User: The target is a bacterial lipoyl-binding domain-containing protein.

Target sequence: MAHVIVMPRLGQTMEVGEIVEWLKAEGDKVQKGELLMNVQTDKSTLEVESDFTGVLYKILATPEDGEIECFEPIGIIAEPGEVVDVEQVLAEFGKK

Starting nanobody, numbered sequentially: EVQLVESGGGLVQAGGSLRLSCVASGINLSRSSQAWYRQPPGNERDWVATIFTVFTVLADSVKGRFTVSRDNAKNTLYLQMNSLEPEDTATYYCWDSARKIWGQGTLVTVSS

This is the structural model for those sequences.
């Protein structure tokens, strides 16, 4: 089952974050608790851990995208060997 | 106050085209996701398309006919509708997911 990675809310007043860098590449195995990326907030740069174990299947947002509101999709983690229809996953995510 | 205002609806013959606009005030559209929904007469509101910060997805029923775009300088979301069919008749709404707000809607009527 694929999991959508969202821009995390790292503080009570945080509205936006900026990806400084991804610490994993597409295709990399990731374990829950492993560092996944660095995010800049209005207060500091924070290290963000993965909430899932799997493969970093797709990076959707990069440092070039600038400020991104919390809870926006920024990536996808999938099961090893899983083929993910990214468009369908995001379509289901966007239906609220 | 945050506000979304749709425009561009009207009467069009089947096979025709329309471009809908959604102008935002009080928010910056470029940093979040917006969506287009439509409500056909007597029916529930259906999802049409979502534009994420870096990706766009469309409902299967409109793929190849509709396009979503955003003009960040004008803080405006667009829905380009081509090859319109009578089944596309609906009130079209824009939606900002972060703030959970709707626009007022703009009516599109497609005649055969």
């Amino acid at each position: 089952m694929a999991h959508v990675i969202v821009m995390p809310r790292l503080g009570q007043t945080m509205e936006v974050g900026e990806i400084v860098e991804w610490l994993k590449a597409e295709g990399d195995k990731v374990q829950k608790g492993e560092l996944l990326m660095n995010v800049q907030t209005d207060k500091s740069t924070l290290e963000v851990e993965s909430d899932f174990t799997g493969v970093l299947y797709k990076i959707l947002a990069t440092p070039e995208d600038g400020e991104i509101e919390c809870f926006e999709p920024i990536g996808i983690i999938a099961e090893p060997g899983e083929v993910v229809d990214v468009e369908q996953v995001l379509a289901e995510f966007g239906k609220k | 106050e945050v506000q979304l205002v749709e425009s561009g609806g009207g009467l069009v013959q089947a096979g025709g085209s329309l471009r809908l606009s959604c102008v935002a005030s009080g928010i910056n559209l470029s940093r979040s996701s917006q969506a287009w929904y439509r409500q056909p007469p007597g029916n529930e509101r259906d999802w049409v398309a979502t534009i994420f910060t870096v990706f766009t997805v469309l409902a299967d029923s409109v793929k190849g006919r509709f396009t979503v775009s955003r003009d960040n300088a004008k803080n405006t979301l667009y829905l380009q509708m081509n090859s319109l069919e009578p089944e596309d008749t609906a009130t079209y709404y824009c939606w900002d997911s972060a703030r959970k707000i709707w626009g007022q809607g703009t009516l599109v009527t497609v005649s055969s």

Model: Every structure and effect on binding discussed here is a computed prediction, not a measurement.

User: The binder's Thr53, in CDR2, hydrogen-bonds to target Glu72. Is it a worse binder after Thr53Arg?

Model: No, it is predicted to bind about the same. Arg53 forms a salt bridge with target Glu72, meets Asp65 and Ile68, and hydrogen-bonds to the Pro73 backbone. However, binder Phe52 and Val54 lose contacts, which may cancel the gain. The starting design remains the current lead.

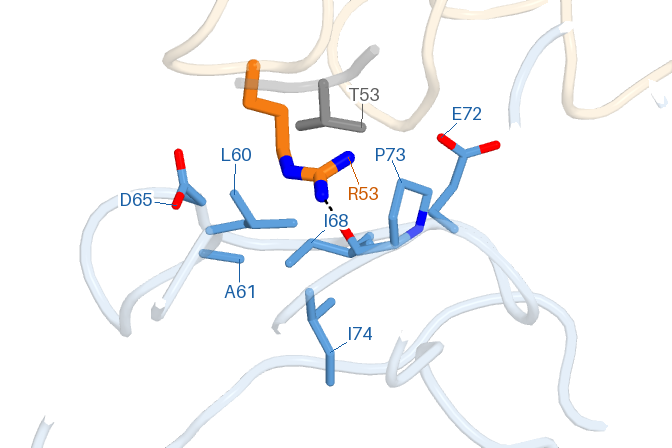
Thr53Arg near target Asp65, Ile68 and Glu72, with the old side chain gray, the new one orange and target residues blue. The close-ups each come from a single predicted structure, whose polar contacts are dashed; only those that persist from model to model count as bonds in the text.

User: I'm deciding whether to order Phe52Leu with Thr53Ala. Binder Phe52, also in CDR2, rests against target Pro73, Leu90, Phe93 and Gly94. Does this variant bind better or worse?

Model: Worse; predicted binding drops. The variant has no reliable modelled placement, so its contacts are unknown. Losing an aromatic ring and a hydrogen-bonding hydroxyl could be costly, but neither mutation can be blamed individually.

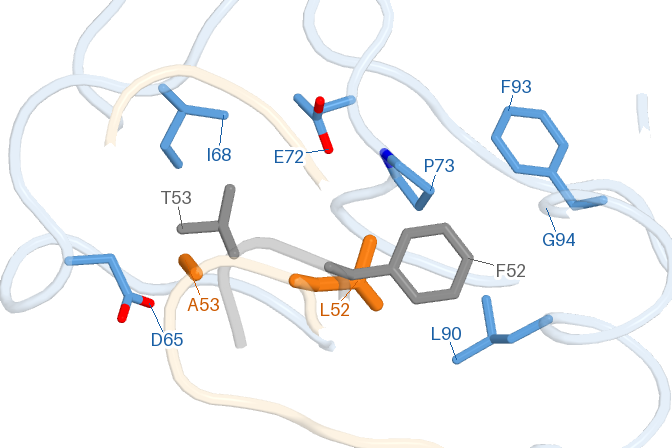
Phe52Leu and Thr53Ala with target Glu72, Pro73, Leu90 and Phe93.

User: Binder Asn28 in CDR1 and Ser97 in CDR3 make no lasting target contact. Would Asn28Ile with Ser97Arg be a step backward?

Model: No, a large predicted step forward, and this becomes the current lead. Ile28 stays out of contact, while Arg97 reaches target Phe93 and Gly94. Binder Trp95 and Trp102 gain contact with target Lys96, and binder Thr53 trades target Glu72 for Ile68. Arginine's reach plausibly extends the interface, though the isoleucine may contribute too.

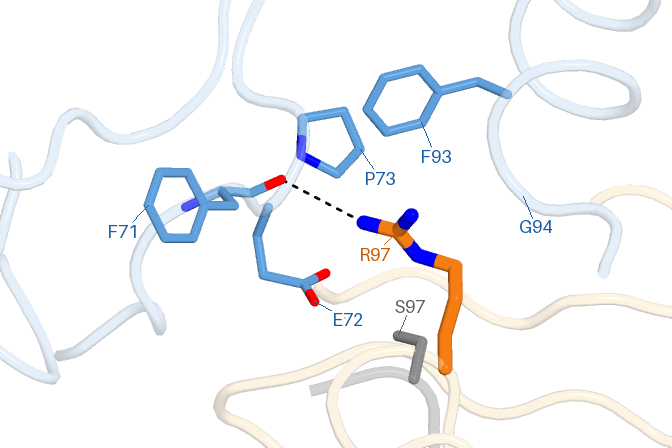
Ser97Arg beside target Phe93 and Gly94.

User: Binder Phe55, in CDR2, lies against target Val86, Glu87 and Leu90. What's Phe55Ile likely to do to binding?

Model: Likely nothing much, so the lead stays. Ile55 keeps only target Leu90, while binder Arg97 gains a salt bridge to target Glu72, perhaps offsetting the smaller hydrophobic footprint.

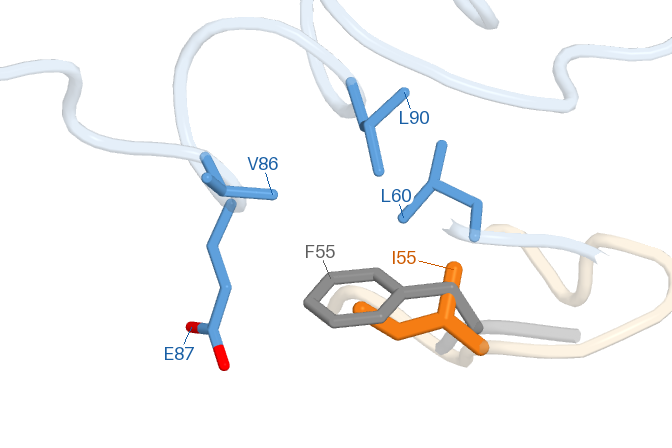
Phe55Ile near target Val86, Glu87 and Leu90.

User: With binder Thr53 now touching target Ile68, and Phe55 as before, is Thr53Arg plus Phe55Ile a worse binder than the current lead?

Model: Yes, it is predicted to bind worse. Arg53 touches target Asp65 and Ile68, and Ile55 only Glu87. Binder Val54 loses target Ala61 and Asp65, and the framework's Lys63 loses its salt bridge to target Glu87. Each mutation is tolerated separately, though in different backgrounds, so together they may unsettle CDR2.

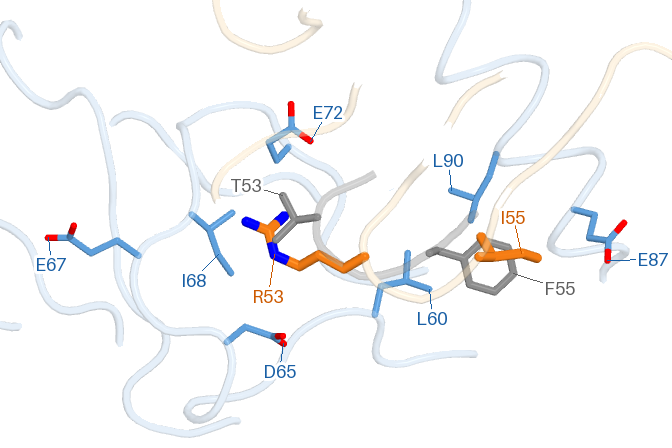
Thr53Arg and Phe55Ile near target Asp65, Ile68 and Glu87.

User: Binder Val54, in CDR2, contacts target Leu60, Ala61 and Asp65. Should I expect better or worse binding if I order Val54Asp?

Model: Better; predicted binding improves, making this the current lead. Asp54 sits near target Asp65, a like charge, so its own contacts don't explain the gain. The benefit may be indirect: binder Thr53 now meets target Asp65, Phe55 reaches Leu60, and Arg31 lies against Glu69, although contacts with target Lys96 are lost.

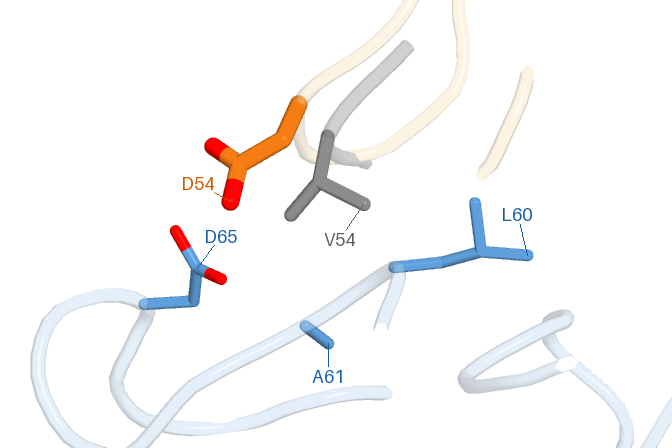
Val54Asp beside target Leu60, Ala61 and Asp65.

User: Binder Thr53 now touches target Asp65, and Arg99 in CDR3 forms a salt bridge with target Glu69. Would Thr53Arg with Arg99Lys be a step backward?

Model: Yes, predicted binding worsens. Arg53 touches target Ala61 and pairs with Asp65, while Lys99 bridges Glu15 and Glu69. Meanwhile binder Ser32 loses target Glu69, and binder Val57 loses target Leu90. Those losses may outweigh the added charge pairs.

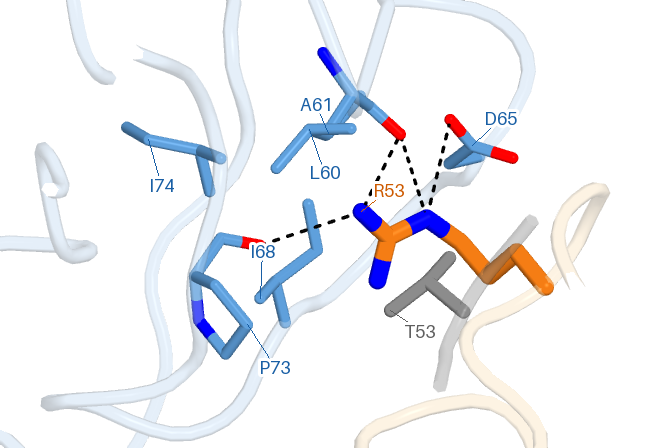
Thr53Arg near target Ala61 and Asp65.

User: What's Thr53Arg alone likely to do to the current lead, where the threonine touches target Asp65?

Model: Likely diminish binding sharply. Arg53 keeps target Asp65 and hydrogen-bonds to the Leu60 and Pro73 backbones. But binder Ser32 and Val57 lose the same contacts again, and the bridge from binder Lys63 to target Glu87 goes. Arginine's bulk seems to cost contacts elsewhere, a trade that breaks even in the starting design but not here.

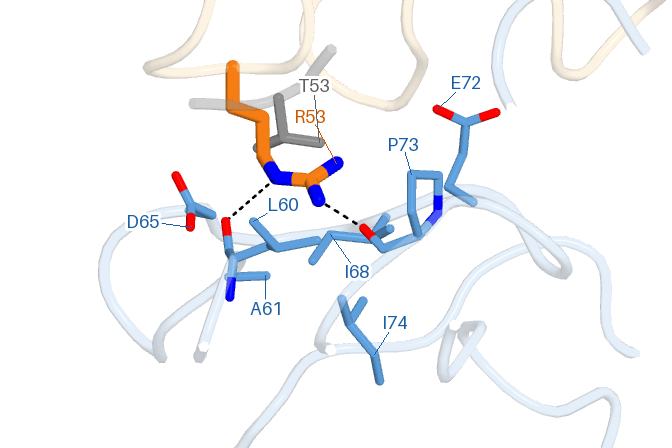
Thr53Arg among target Leu60, Asp65 and Pro73.

User: Binder Thr56, in CDR2, has no stable target contact. Does binding get worse if Thr56Gly accompanies Thr53Arg, which replaces the threonine beside target Asp65?

Model: Yes, it is predicted to be far worse than in the current lead. Arg53 only grazes target Asp65, Gly56 makes no steady contact, and binder Lys100 loses its hydrogen bond to the target's Lys96 backbone. Glycine's flexibility apparently doesn't help accommodate the arginine.

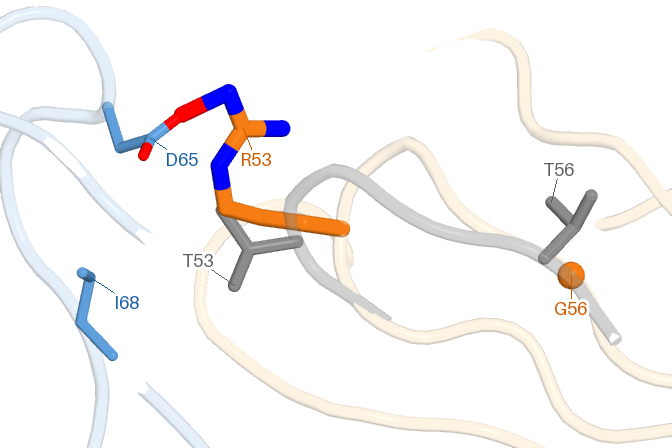
Thr53Arg and Thr56Gly, with target Asp65 and Ile68.

User: What if I order Thr56Gly alone, changing just that noncontacting residue? Better or worse?

Model: Worse; predicted binding drops. Gly56 also stays clear of the target, so contacts offer no explanation. Threonine's branched side chain may help hold CDR2 in shape, whereas glycine loosens a backbone.

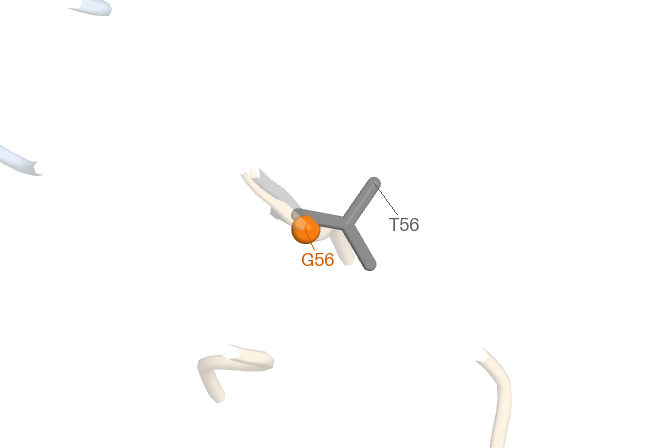
Thr56Gly, with no target residue near enough to draw.

User: Binder Asp54 sits near target Asp65, and binder Arg99 pairs with target Glu69. Would Asp54Thr with Arg99Lys be a step backward?

Model: Yes, predicted binding worsens greatly. Thr54 hydrogen-bonds to the target's Leu60 backbone, and Lys99 bridges Glu15 and Glu69. However, binder Arg31 and Ser32 no longer lie against target Glu69, and binder Thr53 leaves target Asp65. Threonine is branched like the original valine and may undo aspartate's effect on the loop, though it isn't tried alone.

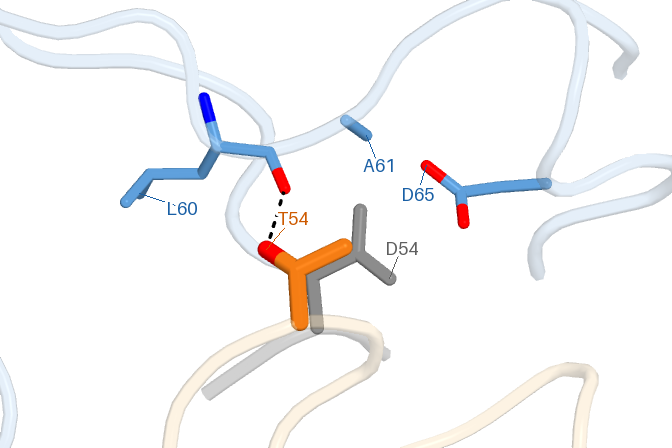
Asp54Thr near target Leu60, Ala61 and Asp65.

User: Binder Ile28 has no steady contact, while Phe55 now spans target Lys58, Leu60 and Leu90. What are Ile28Asp and Phe55Leu together likely to do?

Model: Likely diminish binding a great deal. Asp28 stays off the target, and Leu55 retains only target Leu90. Reduced hydrophobic coverage could matter, but isoleucine is tolerated at 55 in an earlier lead, so adding negative charge to CDR1, near an acidic surface, is also suspect.

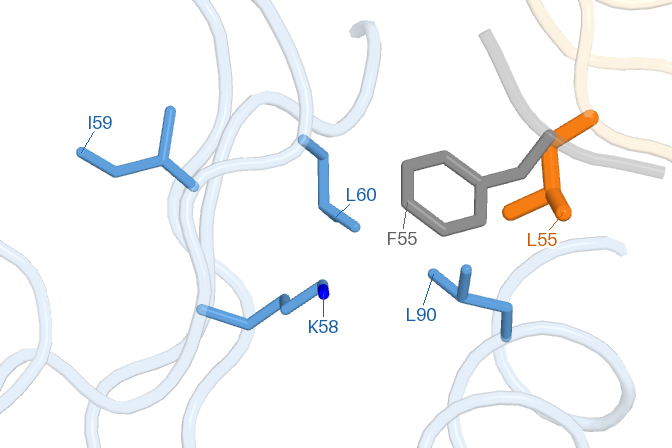
Phe55Leu near target Lys58, Leu60 and Leu90.

User: Binder Arg31, in CDR1, lies along target Glu67 and Glu69, with a salt bridge to the former and a backbone-to-backbone hydrogen bond to the latter. Is Arg31Lys a worse binder?

Model: Yes, it is predicted to bind worse. Lys31 keeps the salt bridge and backbone bond but no longer rests against target Glu69. Charge alone seems insufficient; arginine's broad, flat tip may fit this surface better.

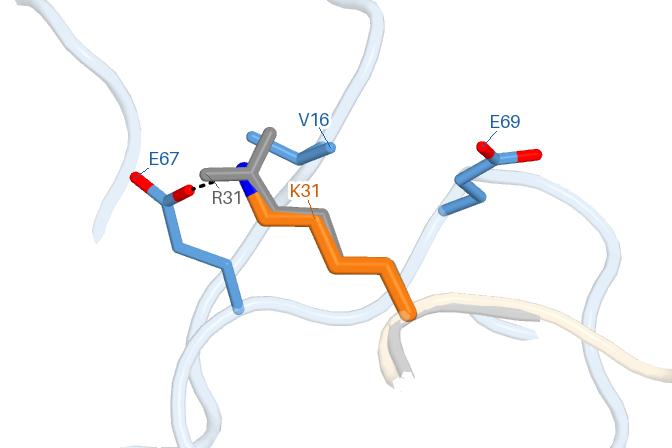
Arg31Lys beside target Glu67 and Glu69.

User: I'm considering Ile28Thr with Ala98Thr. Binder Ile28 is out of contact, and Ala98, in CDR3, just brushes target Glu69. Better or worse?

Model: Worse; predicted binding drops. Thr98 hydrogen-bonds to target Glu69 and Glu72, while Thr28 makes no lasting contact, so the contacts don't account for it. The new bonds may not repay the cost of displacing water, or isoleucine may support CDR1's shape.

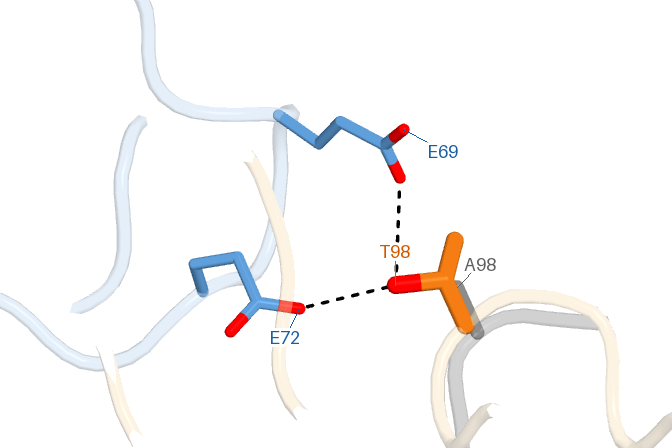
Ala98Thr beside target Glu69 and Glu72.

User: Binder Trp95, in CDR3, lightly touches target Gly94, Lys95 and Lys96, and binder Arg31 pairs with target Glu67. Would Arg31Asn with Trp95Val be a step backward?

Model: Yes, a large one in the predictions. Asn31 keeps only the backbone bond to target Glu69, and Val95 loses touch with the target. Binder Arg97 also leaves target Phe93. Losing both the salt bridge and the large ring probably outweighs new hydrogen bonds from binder Tyr37 and Thr50.

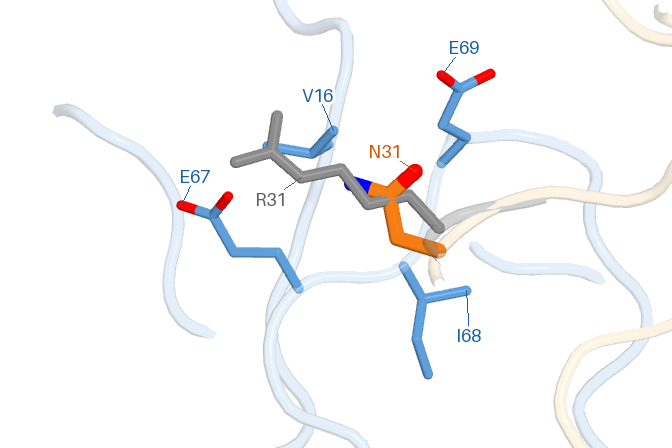
Arg31Asn near target Glu67 and Glu69.

User: Starting from those same contacts, what's Arg31Glu with Trp95Gln likely to do?

Model: Likely diminish binding severely. Glu31 keeps the backbone bond but puts negative charge beside target Glu67 and Glu69, and Gln95 makes no stable contact. Repulsion is a plausible cause, though the missing tryptophan may share the blame.

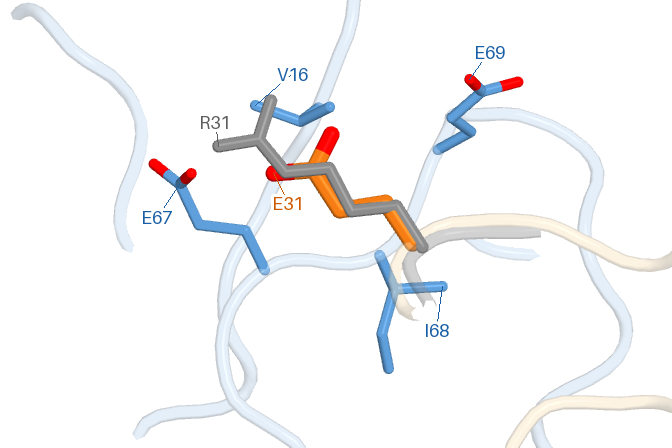
Arg31Glu near target Glu67 and Glu69.

User: Binder Ser33, in CDR1, hydrogen-bonds to target Glu72 through backbone and side chain, and binder Arg99 pairs with target Glu69. Is Ser33Thr with Arg99Lys a worse binder than the current lead?

Model: No, it is predicted to bind better, and becomes the current lead. Thr33 preserves the bonds to target Glu72, while Lys99 bridges Glu15 and Glu69. Binder Ala35 meets target Gly94, and Tyr37 hydrogen-bonds to the target's Gly94 and Lys96 backbones, although some contacts with Glu69 and Leu90 go. Threonine's extra methyl may steady the loop. Lys99 makes the same bridges in variants that fare worse, so they cannot simply take the credit.

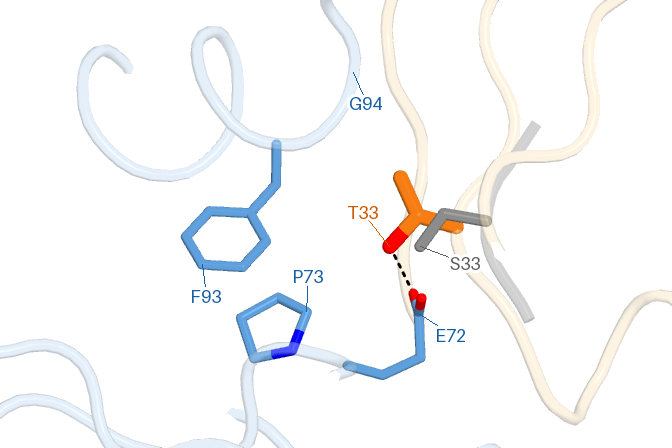
Ser33Thr near target Glu72, Pro73, Phe93 and Gly94.

User: Which design is best overall, and what does this target want?

Model: That last variant, predicted to bind far better than the start through a confidently modelled interface. It carries Asn28Ile, Ser33Thr, Val54Asp, Ser97Arg and Arg99Lys.

Final sequence: EVQLVESGGGLVQAGGSLRLSCVASGIILSRSTQAWYRQPPGNERDWVATIFTDFTVLADSVKGRFTVSRDNAKNTLYLQMNSLEPEDTATYYCWDRAKKIWGQGTLVTVSS

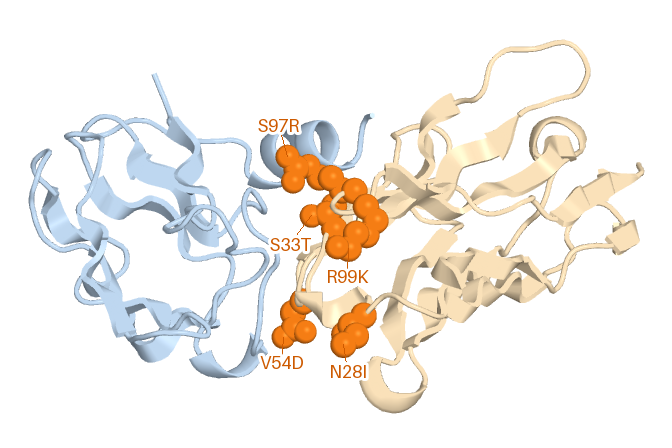
The final complex, with the target pale blue, the binder pale orange and side chains that differ from the start as orange spheres.

The predictions favor well-placed positive and hydrogen-bonding groups against the target's glutamates. Binder Arg31 pairs with target Glu67, Lys99 with Glu15 and Glu69, and framework Lys63 with Glu87. Target Glu72 accepts hydrogen bonds from binder Thr33 and a salt bridge from Arg97, which also reaches target Phe93.

They also favor hydrophobic cover beside those charges. Binder Phe52 lies over target Leu60, Ile68 and Pro73, while Phe55 and Val57 meet target Leu90. Binder Trp47, Trp95 and Trp102, with Tyr37, hold the target's stretch from Ala91 to Lys96. In CDR2, the preference is for compact threonine at 53, aspartate at 54 and threonine at 56. Ile28 is worth keeping too, although it is never changed alone.

The predictions argue against arginine at 53 in the improved binder, glycine at 56 and replacing Arg31, even with lysine. Variants that shrink Phe52 or Trp95 also fare poorly, though always alongside another mutation. An added salt bridge or hydrogen bond is not enough to improve predicted binding here, particularly when neighboring contacts are lost.